The target is a response regulator receiver domain-containing protein from Pelagibacterium.

Target sequence: MDVSAGMLAGKRVLVVEDEVMIAYDVAASLTEAGALVVGPCTTVEQAYTVAQTEEIDVALLDVDVAGREVFPVAEVLDRRRIAFMFYTGRPQRERLTADFAHAPVCTKPVRLETLVEALAVLARVPA

Starting minibinder, 64 residues: MSERERLYDEAAELAERLAERLEGEDDEEAQSLRLLAMAVAYRLRRFNVGEEDFREMFRRVFGR

In silico complex, binder last:
Amino acid sequence: MDVSAGMLAGKRVLVVEDEVMIAYDVAASLTEAGALVVGPCTTVEQAYTVAQTEEIDVALLDVDVAGREVFPVAEVLDRRRIAFMFYTGRPQRERLTADFAHAPVCTKPVRLETLVEALAVLARVPA
Amino acid sequence: MSERERLYDEAAELAERLAERLEGEDDEEAQSLRLLAMAVAYRLRRFNVGEEDFREMFRRVFGR
């Protein structure tokens, strides 16, 4: 029995990640947990447009996306009151502790079950 | 000011302190708990949380 199944049932999860294999692995795990993946978005411009317009219950954001920082996207999500967390290989950034201390930061690599569980807390997954 | 709002603020502070105590631990389970504690604090401080969701989130972090 897959204990993570349904943890994100019906939740729309934005994924912003430019590394294709990571994006696919994350998207597959989220889908297995019942999520509807928005994206994955591979550029800040794509993610910015999506964050402004789409229905999103929670977001998973890499800090460095195709040579740019994701923080404009995080600012949009904050204004829309959409919860998010960061999933990054470079967690030591001034903006993370200055402007986004309220959001969890997960350092790559981590077990995908851990990401699913944290996103479920942020998205309020039905039982 | 409601009793629920005070309870949620107190729970958020507890979660934040737990996350601080777990900072720097190498253990995967400790880091998973730290991440969950951060997520719970974020939900409690920034969003409206119903009693049912609060009980579940609190149990996941503190009832282990």

All structures and binding effects here are computed predictions, not measurements.

## Trial 1: R46M/N48R

Benchmarked against the starting design, the R46M/N48R variant ranks lower for predicted binding. Arg46, on the binder's second helix, both hydrogen bonds to target His102 and packs against it. Methionine keeps the packing, and its backbone bonds to target Arg81, but the hydrogen bond to His102 is gone. In the binder's neighboring loop, Asn48 has no stable partner, and its arginine replacement only grazes target Pro126. The lost hydrogen bond may be the cost, though the two edits cannot be separated.

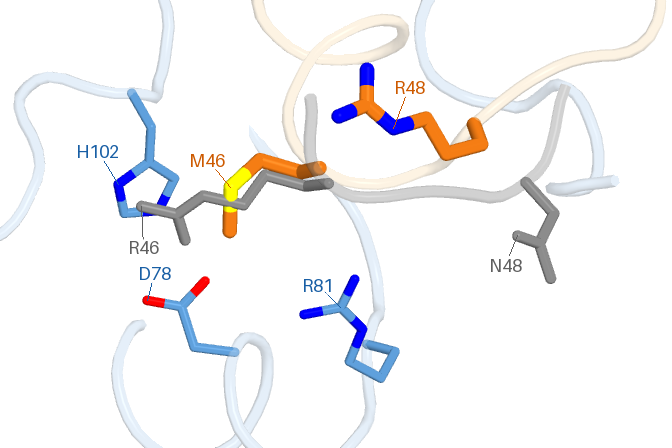
R46M/N48R near target Asp78, Arg81 and His102, with old side chains in gray, new ones in orange and target residues in blue. Each close-up shows one of several predicted models, with close polar atoms joined by dashes; the text counts only contacts that most of the models share.

## Trial 2: V40W/R64K

The V40W/R64K variant, set against the running best, is predicted to be a much weaker binder. Tryptophan at binder position 40 rests against target Val121, which the valine hardly reaches, while Lys64 loses the arginine's faint contact with target Glu117. Binder Arg34 gains a hydrogen bond to the backbone of target Val105, and binder Glu56 a salt bridge to target Arg124, but binder Met57 comes off Val121. The bulky ring may disturb the existing packing, although the contacts do not explain so large a drop.

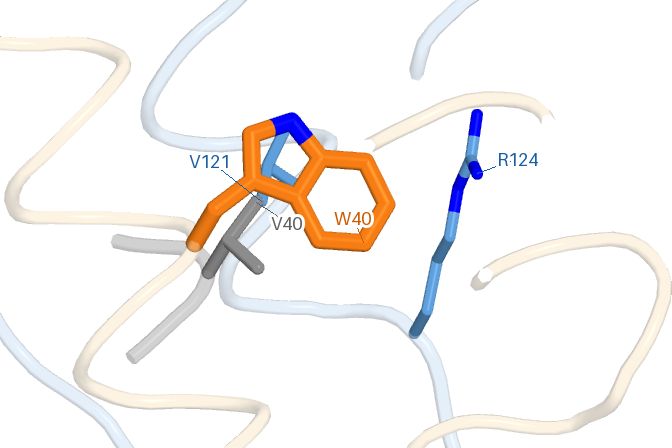
V40W beside target Val121 and Arg124.

## Trial 3: Q31R/E52R/E56R

Under Q31R/E52R/E56R, predicted binding to the target is better. Gln31, on the binder's second helix, makes no lasting contact, whereas Arg31 hydrogen bonds to the backbone of target Thr107 and Pro109. Arginine is long and carries several donors, which suits it to reaching exposed carbonyls. Arg52 and Arg56, on the binder's third helix, find no steady partner, just like the glutamates they replace.

The gain comes despite losing the hydrogen bond from binder Ser32 to target Thr114 and the salt bridge from binder Asp53 to target Arg124. Arg31 offers the most visible explanation, but it is not tested alone, and the shift in overall charge could also matter. All three edits are carried forward.

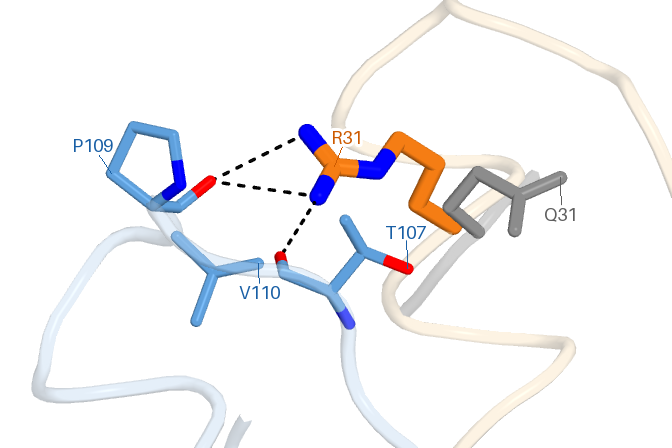
Q31R with target Thr107, Pro109 and Val110.

## Trial 4: F47M

Applied to the running best, F47M is predicted to be detrimental to binding. Phe47 sits in the loop after the binder's second helix and lies against target Arg81, Ile82 and Ala83. Methionine contacts target Pro126 instead, and the binder shifts. Binder Ala39 and Arg46 pick up contacts with target Ala118 and Arg81, respectively, but binder Tyr42 loses its hydrogen bond to the backbone of target Phe84 and its packing with Phe84 and Ala103. The rigid ring at 47 probably helps hold the binder where that tyrosine fits.

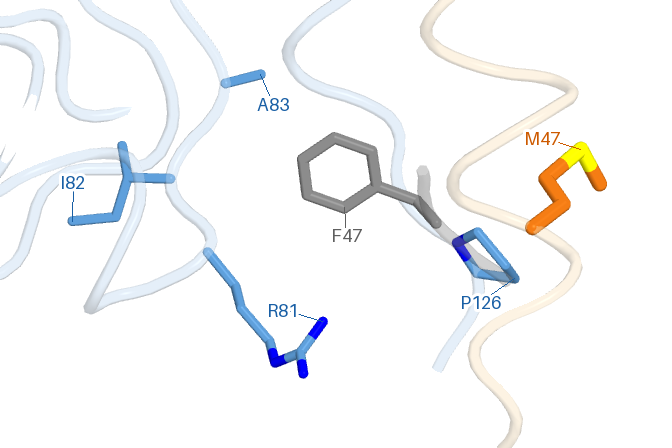
F47M among target Arg81, Ile82, Ala83 and Pro126.

## Trial 5: E28D/D53K/R64N

E28D/D53K/R64N vs. the running best: much weaker predicted binding. Shortening binder Glu28 to aspartate leaves it only just in reach of target Arg111. Binder Asp53, which brushes target Val125, becomes a lysine whose positive charge lies near target Arg81. Binder Arg64 forms a salt bridge with target Glu117 in the running best, and asparagine gives that up. Binder Tyr42 also loses its hold on target Phe84 and Ala103, despite new contacts nearby. Each edit has a plausible cost, so none can be singled out.

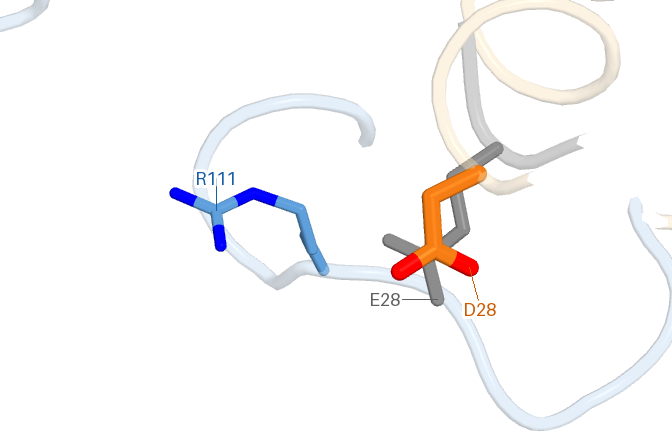
E28D next to target Arg111.

## Trial 6: D53Y/R56Y/R64D

D53Y/R56Y/R64D likely disfavors complex formation, by a large predicted margin. Neither tyrosine on the binder's third helix settles against the target. Binder Asp64 reverses the charge that pairs with target Glu117, and that salt bridge disappears. Binder Arg43 also stops packing against target Val121. A new salt bridge between binder Arg46 and target Asp78 apparently does not make up for these losses.

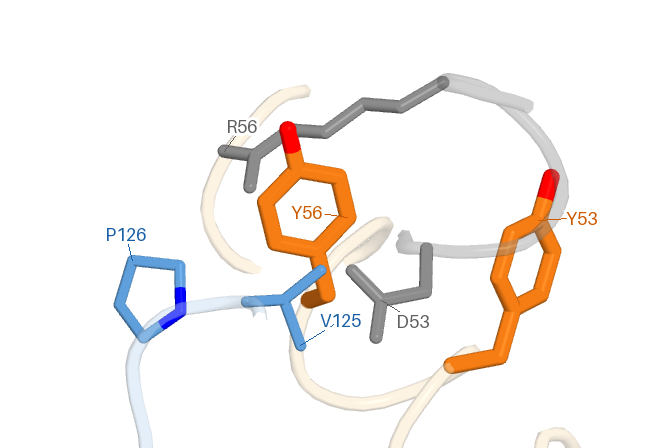
D53Y/R56Y near target Val125 and Pro126, with the old binder superimposed on the new pose.

## Trial 7: L35F/D53N

Benchmarked against the running best, the L35F/D53N variant ranks far lower for predicted binding. Leu35, on the binder's second helix, nestles against target Met85, Cys106 and Ala118, while binder Asp53 only skims target Val125. The variant cannot be placed reliably on the target, so its contacts are unknown. One reasonable guess is that this hydrophobic patch fits leucine but has no room for a wider ring, though D53N may contribute.

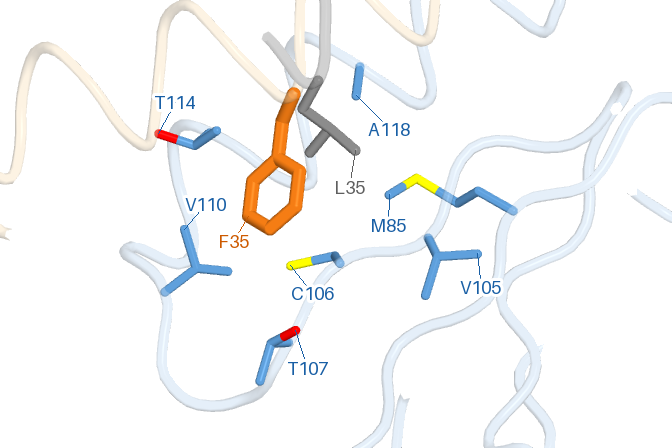
L35F with nearby target residues, including Met85, Cys106, Thr114 and Ala118.

## Trial 8: F47M/R56S/R60K

The F47M/R56S/R60K variant, set against the running best, is modelled as a weaker binder. Binder Met47 again moves to target Pro126, the binder repositions, and its Tyr42 lets go of target Phe84 and Ala103. Binder position 56 has no stable contact before or after, and Lys60 loses the arginine's glancing contacts around target Glu117 and Val121. The resemblance to trial 4 suggests that F47M accounts for much of the loss.

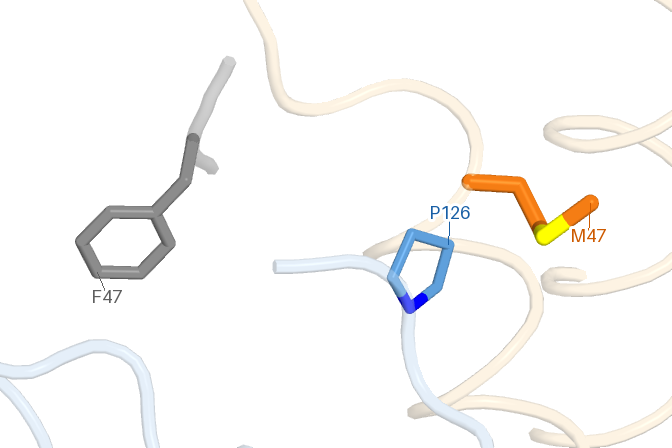
F47M beside target Pro126, with the old binder superimposed on the new pose.

## Trial 9: R43A/D53G

Under R43A/D53G, computed binding is much worse. Arg43, on the binder's second helix, hydrogen bonds to the backbone of target Val121 and lies against Val121 and Leu122. Alanine manages only light contact with target Val121 and Val125. The binder shifts, and its Tyr42 once more leaves target Phe84 and Ala103. Alanine is probably too small to fill this spot. Binder Gly53 makes no steady contact, and glycine may also destabilize the third helix.

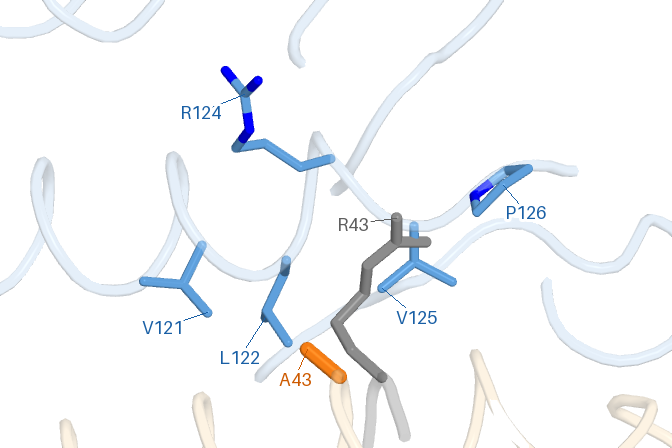
R43A with target Val121, Leu122, Arg124, Val125 and Pro126.

## Trial 10: E29Y

Applied to this binder, E29Y is predicted to be roughly neutral for binding. Position 29 is on the binder's second helix, but neither glutamate nor tyrosine engages the target in a lasting way, which probably explains why such a change in chemistry matters so little. The edit is not kept.

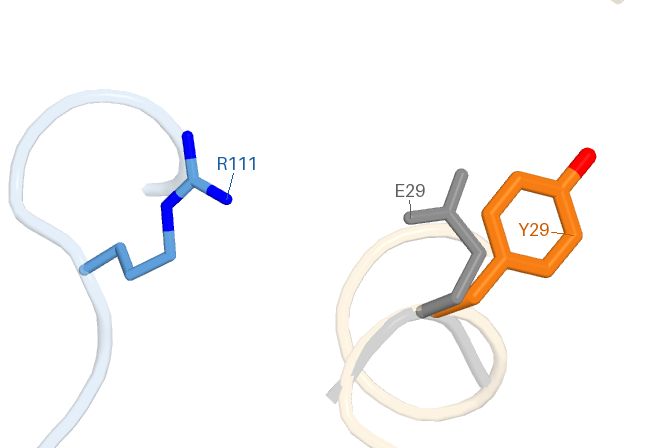
E29Y shown with target Arg111.

## Trial 11: E29D/R43E/R60N

E29D/R43E/R60N vs. the running best: far weaker in the prediction. No dependable bound structure emerges, so only the old contacts offer clues. Binder Glu29 has no steady partner and binder Arg60 touches the target only lightly, whereas binder Arg43 is well seated on target Val121 and Leu122. That makes R43E the main suspect, although this trial does not isolate it.

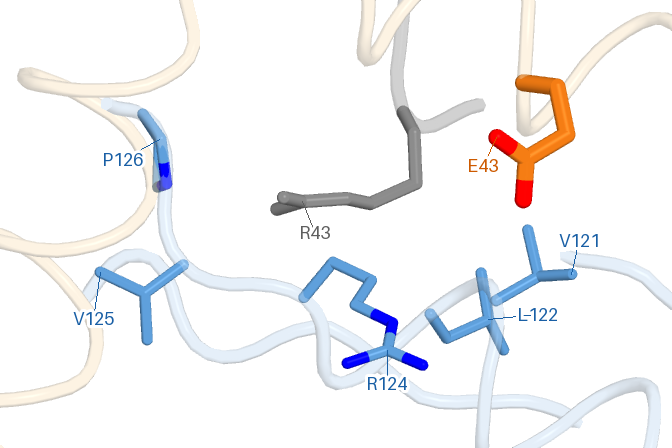
R43E near target Val121, Leu122, Arg124 and Val125, with the variant superimposed on the earlier design's pose.

## Trial 12: R46A

R46A is expected to strongly disfavor complex formation. Binder Ala46 keeps the hydrogen bond to target Arg81, which runs through the backbone and needs no particular side chain. It loses both the hydrogen bond and the packing with target His102. Since this is a single edit, it suggests that position 46 needs a side chain large enough to reach that histidine. This fits the milder loss in trial 1, where methionine keeps the packing.

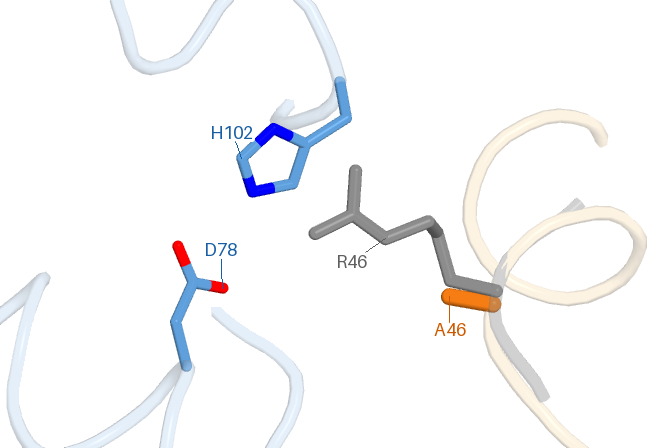
R46A with target Asp78 and His102.

## Trial 13: R31N/A39E/R64F

Benchmarked against the running best, the R31N/A39E/R64F variant ranks much lower for computed binding. Its placement is too uncertain to read contacts from, but each edit threatens an existing one. Binder Asn31 is probably too short to reach the backbone of target Thr107 and Pro109. Binder Glu39 puts a charge where a small alanine meets hydrophobic target Val121 and Leu122. Binder Phe64 cannot form a salt bridge with target Glu117.

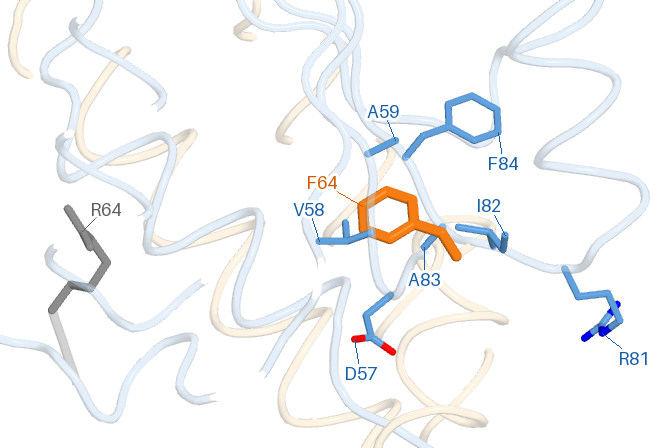
R64F with target residues including Asp57, Arg81, Ile82 and Ala83, with the variant superimposed on the earlier design's pose.

## Trial 14: R43E

The R43E variant, set against the running best, is predicted to be a much weaker binder. This edit alone leaves the complex without a trustworthy arrangement, so it could be enough to explain trial 11. Glutamate cannot donate a hydrogen bond to the backbone of target Val121, and its carboxylate is likely a poor match for the nonpolar side chains of target Val121 and Leu122. Having target Arg124 nearby evidently does not rescue it.

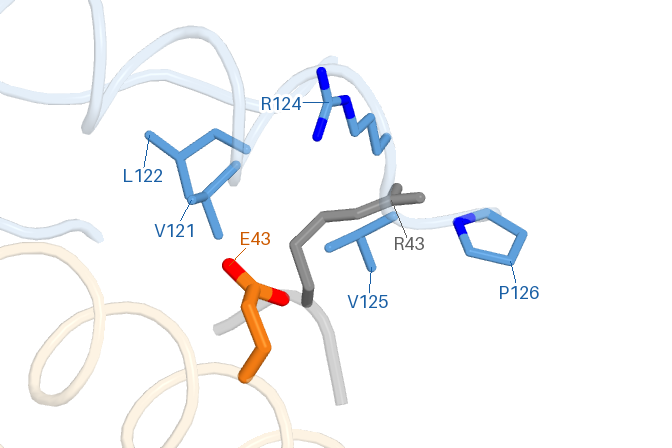
R43E alongside target Val121, Leu122, Arg124, Val125 and Pro126.

## Trial 15: R43V/R46H

Under R43V/R46H, modelled binding to the target is better. Binder Val43 gives up the arginine's contacts with target Val121 and sits against target Leu122 and Val125. Binder His46 keeps the backbone hydrogen bond to target Arg81 and still leans on target His102, though it no longer hydrogen bonds to it. Binder Phe47 gains contact with target Val125.

Neither arginine, then, is indispensable. A reading consistent with the earlier trials is that position 43 needs enough nonpolar bulk, which alanine and glutamate lack, and that position 46 needs a good fit against His102, which a ring may supply better than methionine. The credit cannot be divided between the two edits, and both are carried forward.

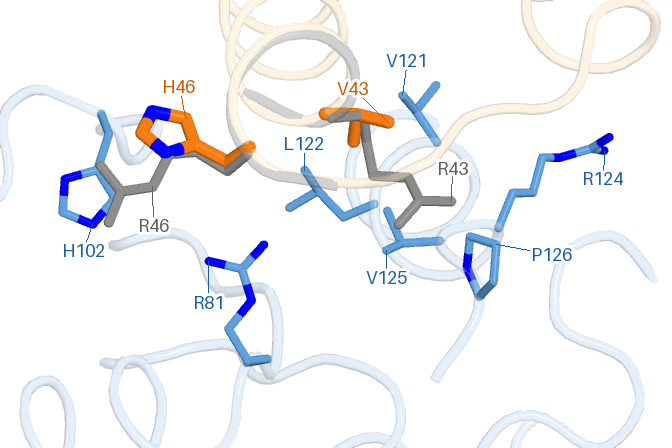
R43V/R46H with target residues including Arg81, His102, Leu122 and Val125.

## Trial 16: M38Q

Applied to the new running best, M38Q is predicted to be beneficial for binding. Position 38, on the binder's second helix, rests on target Pro104 as either methionine or glutamine, so the contacts do not explain the gain. Glutamine is similar in length, and its polar tip may be more comfortable if the site is partly exposed to water. The edit is kept.

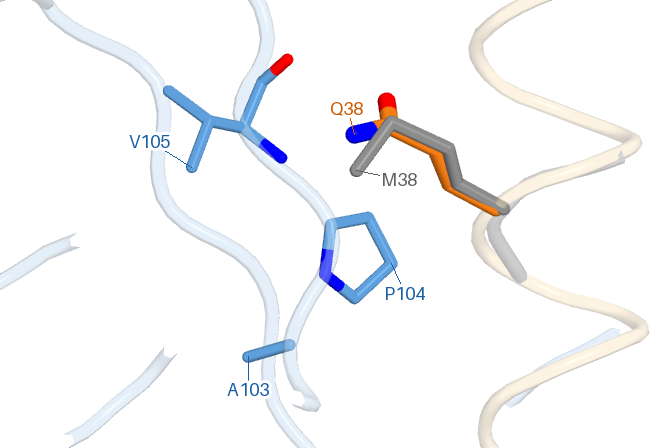
M38Q beside target Ala103, Pro104 and Val105.

## Trial 17: A39F/F47V

A39F/F47V vs. the running best: much weaker expected binding. The variant has no convincing docked arrangement. Binder Ala39 lies against target Val121 and Leu122, where a phenyl ring could push the whole helix away. Binder Val47 is probably too short to cover target Arg81, Ile82 and Ala83 as phenylalanine does. Either edit or both could be responsible, and neither is kept.

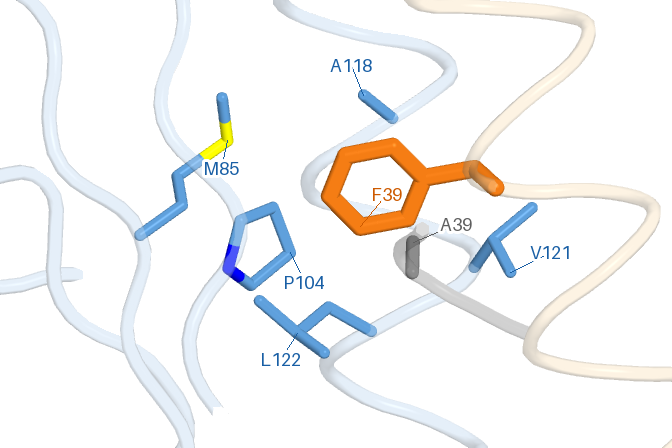
A39F among target Met85, Pro104, Ala118, Val121 and Leu122.

## The overall best

The best design comes from trial 16 and carries Q31R/M38Q/R43V/R46H/E52R/E56R. Its predicted binding is far better than that of the starting design, and its interface is modelled with confidence.

Final sequence: MSERERLYDEAAELAERLAERLEGEDDEEARSLRLLAQAVAYVLRHFNVGERDFRRMFRRVFGR

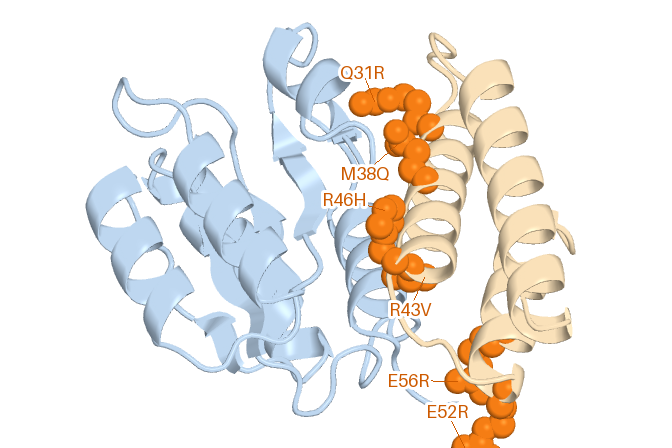
The whole final complex, with the target in pale blue, the binder in pale orange and side chains that differ from the start as orange spheres.

## What this target wants

The predictions favor a binder whose second helix lays a closely fitted nonpolar face on the target. Binder Leu35 meets target Met85, Cys106 and Ala118, a small binder Ala39 meets target Val121 and Leu122, and binder Val43 adds to the cover on Leu122. Two aromatic residues appear to set the pose: binder Tyr42, which packs widely and hydrogen bonds to the backbone of target Phe84, and binder Phe47, on target Arg81 to Ala83. Tyr42 is never edited, but every variant seen to lose that hydrogen bond fares worse.

Around this core, the favored binder has Arg31 donating hydrogen bonds to the backbone of target Thr107 and Pro109, Gln38 on target Pro104, and His46 against target His102. Binder Glu28 pairs with target Arg111, while binder Leu36 and Met57 rest on target Glu117 and Val121, respectively.

The clearest things to avoid, from single edits to the binder, are glutamate at 43, alanine at 46 and methionine in place of the ring at 47. With less certainty, since these come only in combined edits, the predictions also argue against a larger residue at 35, bulk or charge at 39, and replacing binder Asp53 or Arg64.